Side-chain replacements in a nanobody against a four-helix bundle protein

The nanobody covered a largely nonpolar surface formed by neighbouring helices of its target, a four-helix bundle protein from an unclassified Wenzhouxiangella, possibly one domain of a longer chain. All structures and binding effects described here were computed and, however plausible, remain predictions without measurement.

Target sequence: MRMVRAVYEVTASFPDEERYCLTAQMRRCAISVPSNIAEGAARSGNKEFVRYLIMARGSLMELDTQTWIAKDLGYIAEEVASLQSEFHEILAMLNGLIRNRRVTPAPD

Starting nanobody: QVQLQESGGGLVQAGGSLRLSCAASGRTSSIIIMGWFRQAPGKEREFVAAVQMPGGATYNADSVKGRFTISRDNAKNTVSLQMNSLKPEDTAVYYCAALAVVLRSGSVSLYWGQGTQVTVSS

Predicted structure:
Amino acid sequence: MRMVRAVYEVTASFPDEERYCLTAQMRRCAISVPSNIAEGAARSGNKEFVRYLIMARGSLMELDTQTWIAKDLGYIAEEVASLQSEFHEILAMLNGLIRNRRVTPAPD
Amino acid sequence: QVQLQESGGGLVQAGGSLRLSCAASGRTSSIIIMGWFRQAPGKEREFVAAVQMPGGATYNADSVKGRFTISRDNAKNTVSLQMNSLKPEDTAVYYCAALAVVLRSGSVSLYWGQGTQVTVSS
């Protein structure tokens, strides 16, 4: 599934009052995920790749929270379990790459 | 648009070795990462190892460092996981995963194989 397309489809039914609020924020976060991953992949350094993965992870975590907010507000009337399941699977890959490239147990 | 086919699982005694393979087909030019996750009974799926398809940088979970080696075959979009010094705790279904990104469209997709069972007996 193309995650960005799915987010645009889900938010298309949100109230017009959210056009510049929740709808815009969710769509911005959704676009940032592949954009940061693609930008990192185009770079030649492993450190730069991981930096872009961290940014993508942040956007994806924000998007997941915004999806829960939309559900709580009643904007998503149908089950979106498959969408958040995809968020969590991508997060698992990003976390795997990030955690195994960073040594943060003690300050340096 | 990407299909992953795993092979190489099975039953092995503790201390033994297995080699898993995963071949990607379809729109493989968009794949930037291939790797392995595993899921033991009653546990959540966990990261094992991954490799960047461009550049070849590898990533290993602490639990398998020094025992498992991930490698890629540049010509075939294939990754392999050499598993040495296997322990009963390594028993799980191992899943190949591929992260695909199309740079110009900005699309991102994560693809999974069907899983292959690895059982390590004591």

Residues are numbered sequentially along each chain, without an antibody numbering scheme. At the start, the binder's CDR1 and CDR2 loops lay around target Ala41, Phe49 and Leu97, while CDR3 reached across target Pro34, Ile37, Ala38, Ile90 and Met93. Binder framework residues Phe37, Phe47 and Trp112 met the helix carrying target Glu89 through Gly96. Each variant was built on the incumbent, the best design up to that point, and compared with it.

1. Replacing isoleucine 33 with leucine in CDR1 was predicted to be damaging. Binder Ile33 had rested against target Phe49, Met93 and Leu97, and leucine kept Phe49 and Leu97 but lost Met93. New contacts from binder Phe47 to target Leu97 and from binder Asp62 to target Asn100 did not compensate. The two side chains are isomers, so the position of the branch probably mattered.

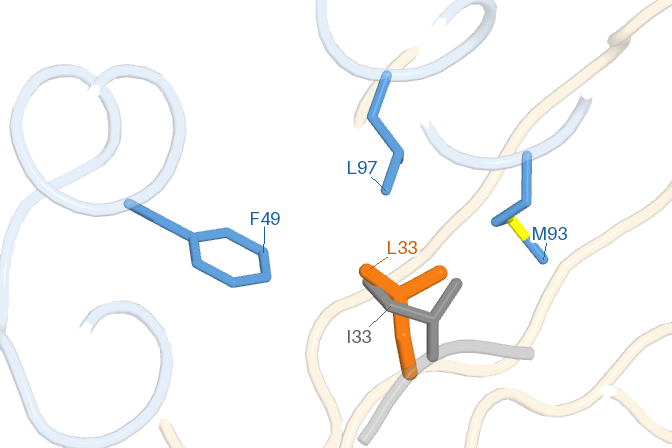
Isoleucine 33 to leucine beside target Phe49, Met93 and Leu97, with the old side chain gray, the new one orange and target residues blue. In every panel, a dashed line is a polar contact in that particular model; the text follows the consensus of the predictions, so the two can differ.

2. Serine 29 to phenylalanine, glutamine 52 to asparagine and valine 101 to glycine together were far inferior by the score. No reliable placement on the target emerged. Binder Ser29 had made no lasting contact, but Gln52 had lain against target Phe49, and Val101 against target Ile37 and Ala38. Trimming those two side chains may have removed needed packing, although the replacements could not be judged separately.

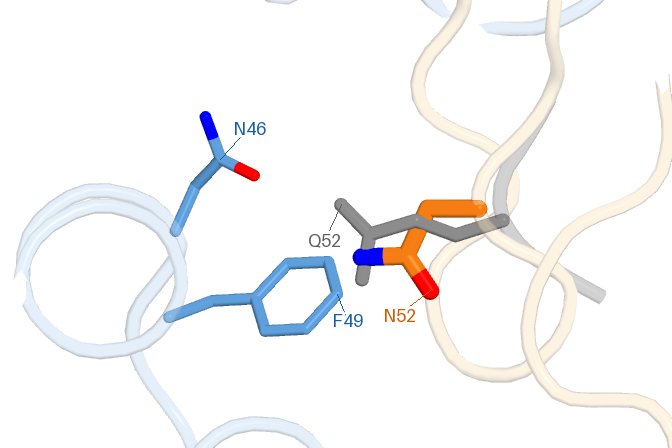
Glutamine 52 to asparagine, with target Asn46 and Phe49.

3. The pairing of tyrosine 59 to phenylalanine in CDR2 with valine 108 to glycine in CDR3 was predicted to be deleterious. Binder Phe59 kept the tyrosine's contacts with target Leu97 and Arg101 and added Phe49 and Asn100. Binder Val108 had covered target Met3 and Pro34, whereas glycine only grazed Pro34. That lost packing was a plausible cause, though the missing tyrosine hydroxyl could also have contributed.

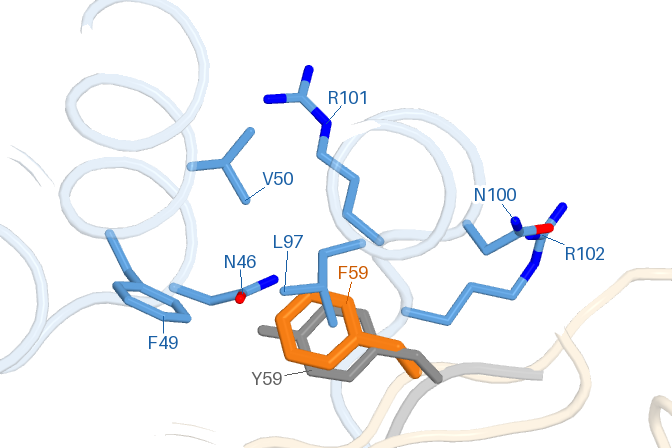
Tyrosine 59 to phenylalanine among target Phe49, Leu97, Asn100 and Arg101.

4. Alanine 57 to aspartate, in CDR2, was predicted to be severely damaging. The alanine had merely brushed target Asn46. Aspartate formed a salt bridge with target Arg101, and the whole binder shifted. New contacts appeared, including a hydrogen bond from binder Gln52 to the same arginine, but binder Ile33 left target Phe49 and binder Phe47 left target Asn100. In this setting the charge pair apparently did not repay the disturbed packing.

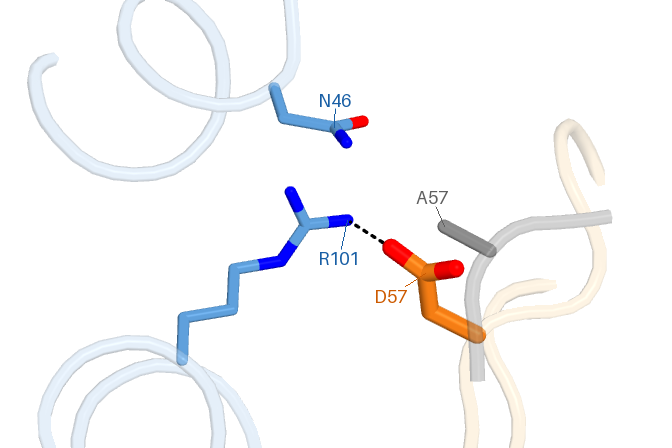
Alanine 57 to aspartate, with target Asn46 and Arg101.

5. With isoleucine 33 to arginine and leucine 103 to isoleucine, the variant scored as greatly inferior. Its position on the target was uncertain. Arginine put a long, charged side chain where binder Ile33 had met nonpolar target Phe49, Met93 and Leu97. This seemed the likelier problem, but the change to binder Leu103, which had contacted target Ala38, was not tested separately.

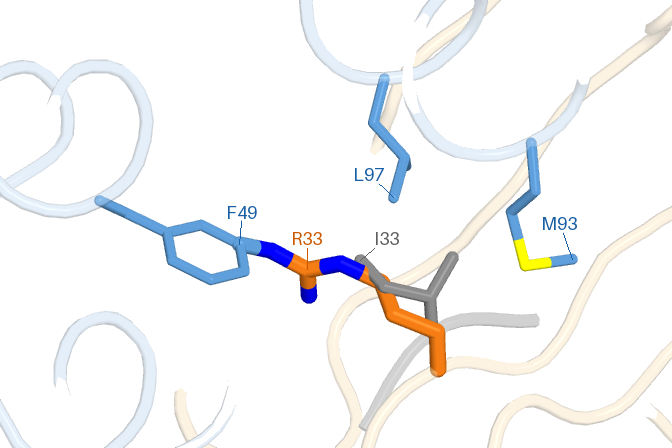
Isoleucine 33 to arginine near target Phe49, Met93 and Leu97.

6. On its own, tyrosine 59 to leucine was predicted to be strongly deleterious. The tyrosine had lain against target Leu97 and Arg101, and with leucine the complex could not be modelled with confidence. A flat ring can cover both an aliphatic side chain and the long stem of an arginine, which a shorter, branched group probably could not do here.

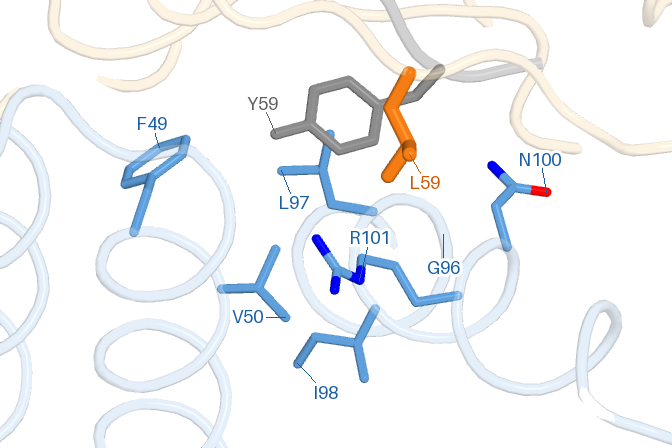
Tyrosine 59 to leucine, with target Phe49, Leu97, Asn100 and Arg101.

7. Two CDR3 replacements, leucine 99 to valine and glycine 106 to aspartate, were jointly predicted to be very damaging. Binder Leu99 had spanned target Ile37 and Met93, but the shorter valine reached only Met93. Binder Asp106 lost the glycine's faint contact with target Pro34. Either the reduced reach between helices or the new charge near a nonpolar patch could have been responsible.

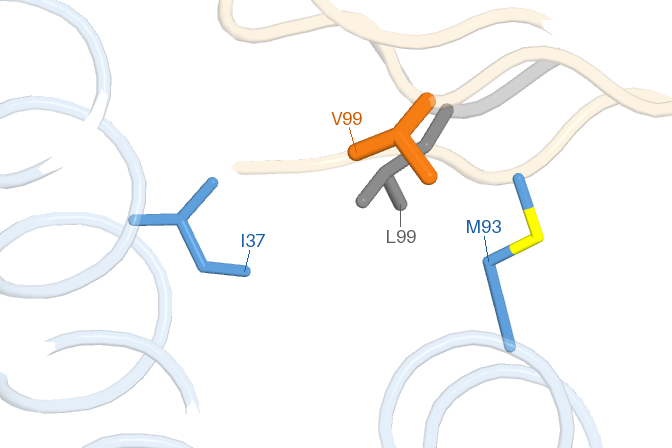
Leucine 99 to valine beside target Ile37 and Met93.

8. Changing tyrosine 59 to methionine gave a far inferior score. Methionine still touched target Leu97 and Arg101 and also reached Asn100, so the contacts alone did not explain the result. Taken with the leucine variant, it suggested that nonpolar bulk was a poor substitute for a rigid aromatic ring.

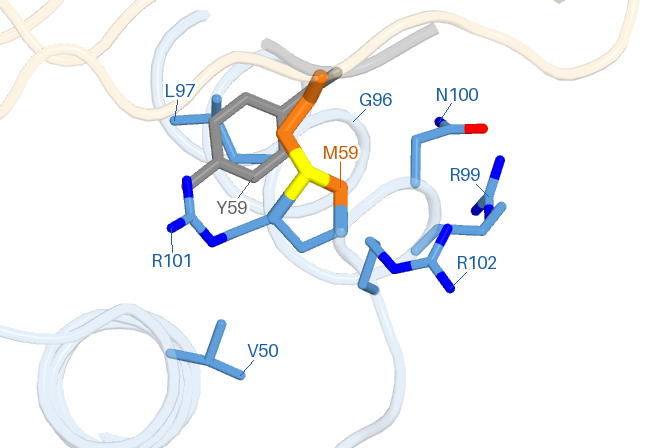
Tyrosine 59 to methionine, with target Leu97, Asn100 and Arg101.

9. Alanine 97 to tyrosine, at the base of CDR3, was predicted to be deleterious. The alanine had scarcely reached target Met93. Tyrosine packed against it, but binder Ile33 lost its own contact with that methionine. The large ring seemed to displace an existing interaction rather than fill an empty space.

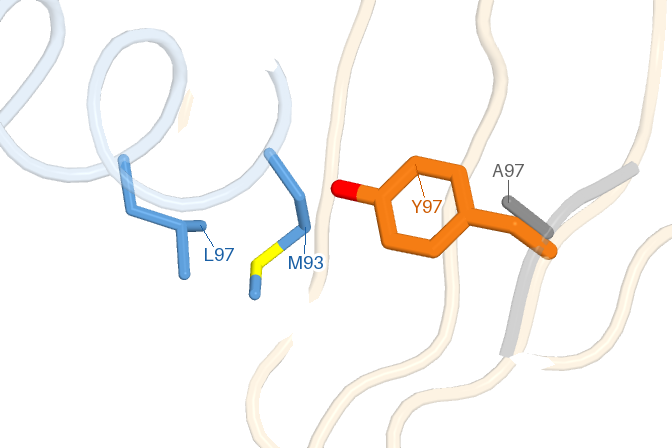
Binder alanine 97 to tyrosine near target Met93 and Leu97.

10. Combining tyrosine 59 to leucine, leucine 103 to phenylalanine and serine 109 to arginine was predicted to be highly damaging. No dependable binding arrangement resulted. Binder Leu103 had contacted target Ala38, and Ser109 had grazed target Met1 and Arg2. Since leucine at 59 had produced the same outcome alone, little could be learned about the other two replacements.

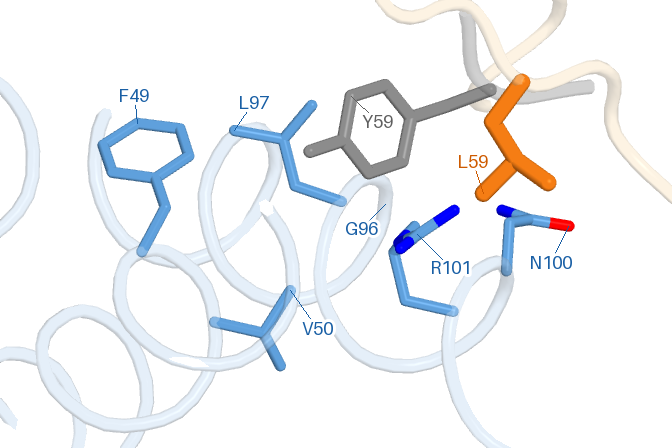
Tyrosine 59 to leucine, laid onto the earlier design's pose, with target Phe49, Leu97, Asn100 and Arg101.

11. The variant carrying glutamine 52 to tyrosine, alanine 97 to tryptophan and serine 109 to glutamine was much inferior by the score. It too lacked a trustworthy placement. All three side chains grew, next to target Phe49, Met93 and the amino terminus, respectively. Crowding by tryptophan would fit the earlier result with tyrosine at binder position 97, but that remained an inference.

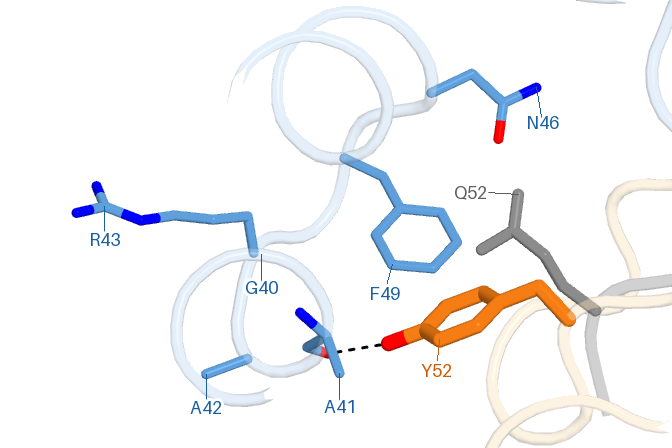
Glutamine 52 to tyrosine, with target Ala41, Asn46 and Phe49.

12. Leucine 110 to isoleucine, in CDR3, was predicted to be beneficial. Both side chains lay against target Glu89, Ile90 and Met93. The visible difference was nearby, where binder Val108 gained a backbone-to-backbone hydrogen bond with target Met3. Isoleucine branches at its beta carbon and favors an extended backbone, which may have aligned this stretch with the target's amino terminus. The variant became the incumbent.

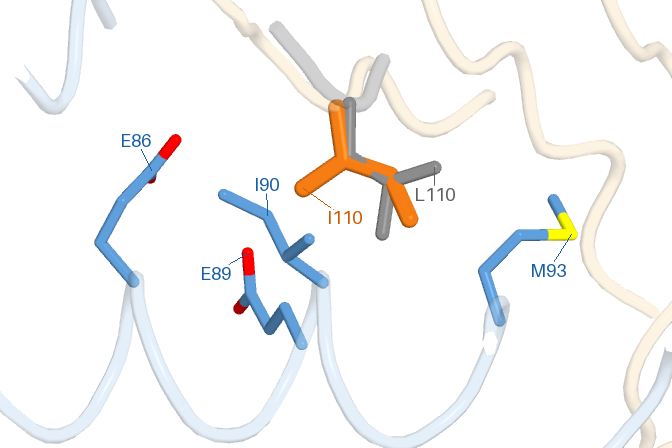
Leucine 110 to isoleucine, with target Glu86, Glu89, Ile90 and Met93.

13. Isoleucine 32 to leucine, valine 51 to leucine and valine 108 to alanine were together predicted to be strongly deleterious. Binder position 32 kept target Ile37 and Ala41, and position 51 stayed out of contact. Binder Ala108 retained target Pro34 but lost Met3, Ile90 and the backbone hydrogen bond, while binder Ser107 moved from target Arg2 to Met1. Shrinking Val108 was the most evident explanation, though it was not isolated.

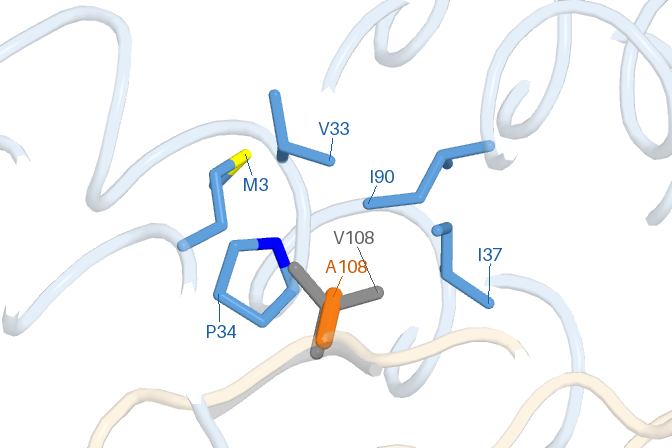
Valine 108 to alanine among target Met3, Pro34, Ile37 and Ile90.

14. Isoleucine 32 to tyrosine with tyrosine 59 to leucine proved far inferior by the score. The binder's placement was again unresolved. In the incumbent, Tyr59 had hydrogen-bonded to target Asn46 and lain against Leu97, Asn100 and Arg101. Its removal could account for the result, leaving open whether a ring at binder position 32 would fit beside target Ile37 and Ala41.

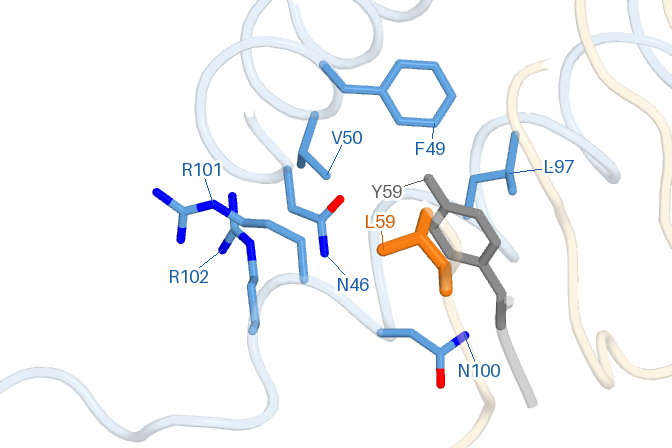
Tyrosine 59 to leucine, with target Asn46, Leu97, Asn100 and Arg101.

15. Alanine 57 to aspartate, paired with glycine 106 to proline, was predicted to be advantageous. Unlike in variant 4, binder Asp57 made no salt bridge and only brushed target Asn46 and Pro105. Binder Pro106, like the glycine, lightly touched target Val4 and Pro34. Binder Val101 gained target Ala38, and Ser107 lost target Arg2. Proline may have stiffened CDR3, but the contacts explained little, and the presence of binder Ile110 also distinguished this from the earlier aspartate variant. Both replacements entered the incumbent.

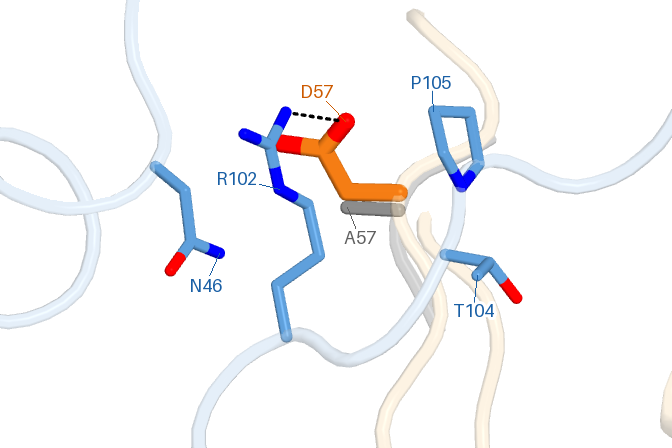
Alanine 57 to aspartate, with target Asn46, Arg102, Thr104 and Pro105.

16. Together, isoleucine 32 to valine, glutamine 52 to arginine and alanine 100 to serine were superior by the score. Binder Arg52 kept the glutamine's contact with target Phe49 and added a hydrogen bond to the backbone of target Ala41. Arginine suits such a site, offering a nonpolar stem and a hydrogen-donating tip. Binder Val32 kept target Ala41 and gained Phe49, binder Leu99 gained target Ile90, and Ser100 made no steady contact. No single replacement could be credited, and all three were carried forward.

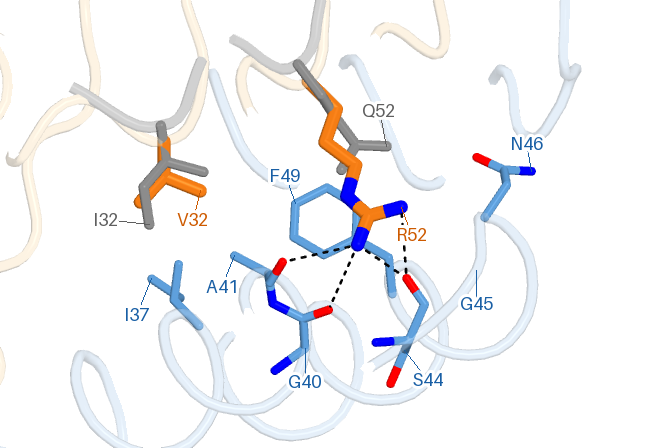
Glutamine 52 to arginine and isoleucine 32 to valine, with target Ile37, Ala41, Asn46 and Phe49.

17. The predicted effect of isoleucine 33 to valine, arginine 104 to glutamate and serine 105 to threonine was neutral. Binder Val33 still met target Phe49, Met93 and Leu97. Binder positions 104 and 105 had no lasting target contact before or after, which probably explained why a charge reversal passed unnoticed. Binder Leu99 lost target Ile90, and Val108 lost its hydrogen bond to target Met3. The incumbent was retained.

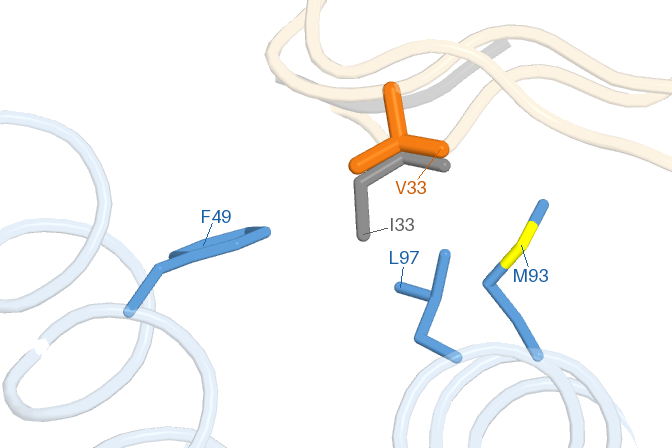
Isoleucine 33 to valine beside target Phe49, Met93 and Leu97.

18. Isoleucine 33 to valine alone was predicted to be tolerated, with no clear change. Valine preserved the contacts with target Phe49, Met93 and Leu97, where leucine had lost Met93, suggesting that beta branching mattered more than size. The same CDR3 contacts lapsed as in the previous variant, along with that between binder Pro106 and target Pro34, so none appeared decisive. The incumbent kept Ile33.

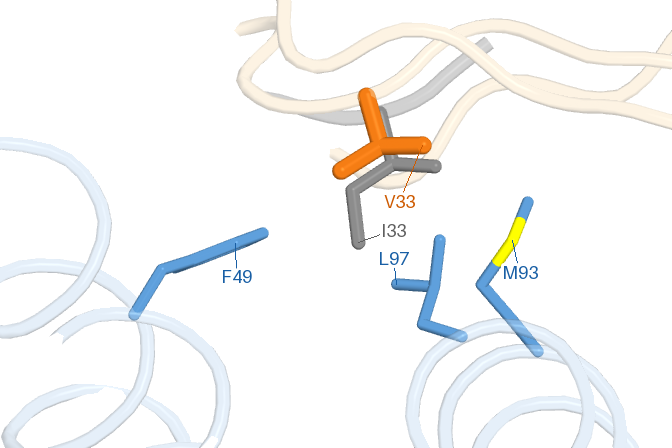
Isoleucine 33 to valine as a single replacement, with target Phe49, Met93 and Leu97.

19. Alanine 97 to tyrosine, made on the current incumbent, was inferior by the score. As before, the ring settled against target Met93 and binder Ile33 lost that contact. Binder Val32 also left target Ala41 and Phe49. Gains elsewhere, including binder Arg52 against target Asn46, did not offset this. The repeated pattern suggested that a large residue here crowded CDR1.

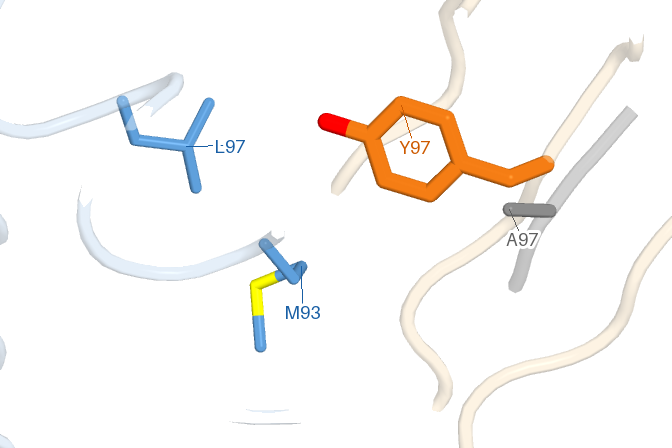
Binder alanine 97 to tyrosine, with target Met93 and Leu97.

The best design overall was variant 16, which was far superior to the start by the score and had a confidently modelled interface. It differed from the start at Val32, Arg52, Asp57, Ser100, Pro106 and Ile110.

Final nanobody: QVQLQESGGGLVQAGGSLRLSCAASGRTSSIVIMGWFRQAPGKEREFVAAVRMPGGDTYNADSVKGRFTISRDNAKNTVSLQMNSLKPEDTAVYYCAALSVVLRSPSVSIYWGQGTQVTVSS

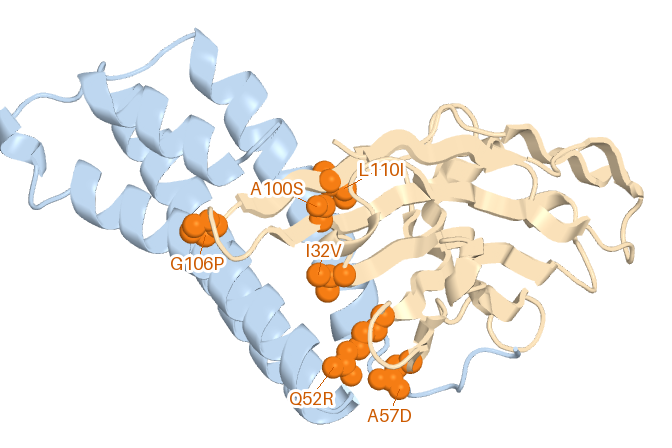
The final complex, with the target pale blue, the binder pale orange and the side chains that differ from the start as orange spheres.

The predictions favored close nonpolar coverage of target Ile37, Phe49, Ile90, Met93 and Leu97. The best-supported choices in the binder were tyrosine at 59, isoleucine or valine at 33, isoleucine at 110 and a small residue at 97. With less certainty, because they were only changed in combinations, the predictions also favored keeping Leu99, Val101 and Val108 across the patch formed by target Met3, Pro34, Ile37, Ala38 and Ile90. Binder Phe37 and Phe47, which covered target Ala92, Met93, Gly96 and Leu97, were never varied.

Polar contacts in the favored model lay around this core: binder Arg52 with the backbone of target Ala41, binder Tyr59 with target Asn46, binder Trp112 with target Glu89, and binder Asp62 with target Arg102. Asp57 and Pro106 were favored only as a pair. The predictions argued against leucine or methionine at binder position 59, leucine and probably charge at 33, bulky rings at 97, trimming the nonpolar CDR3 side chains that faced the target, and gaining a salt bridge at the expense of the central packing.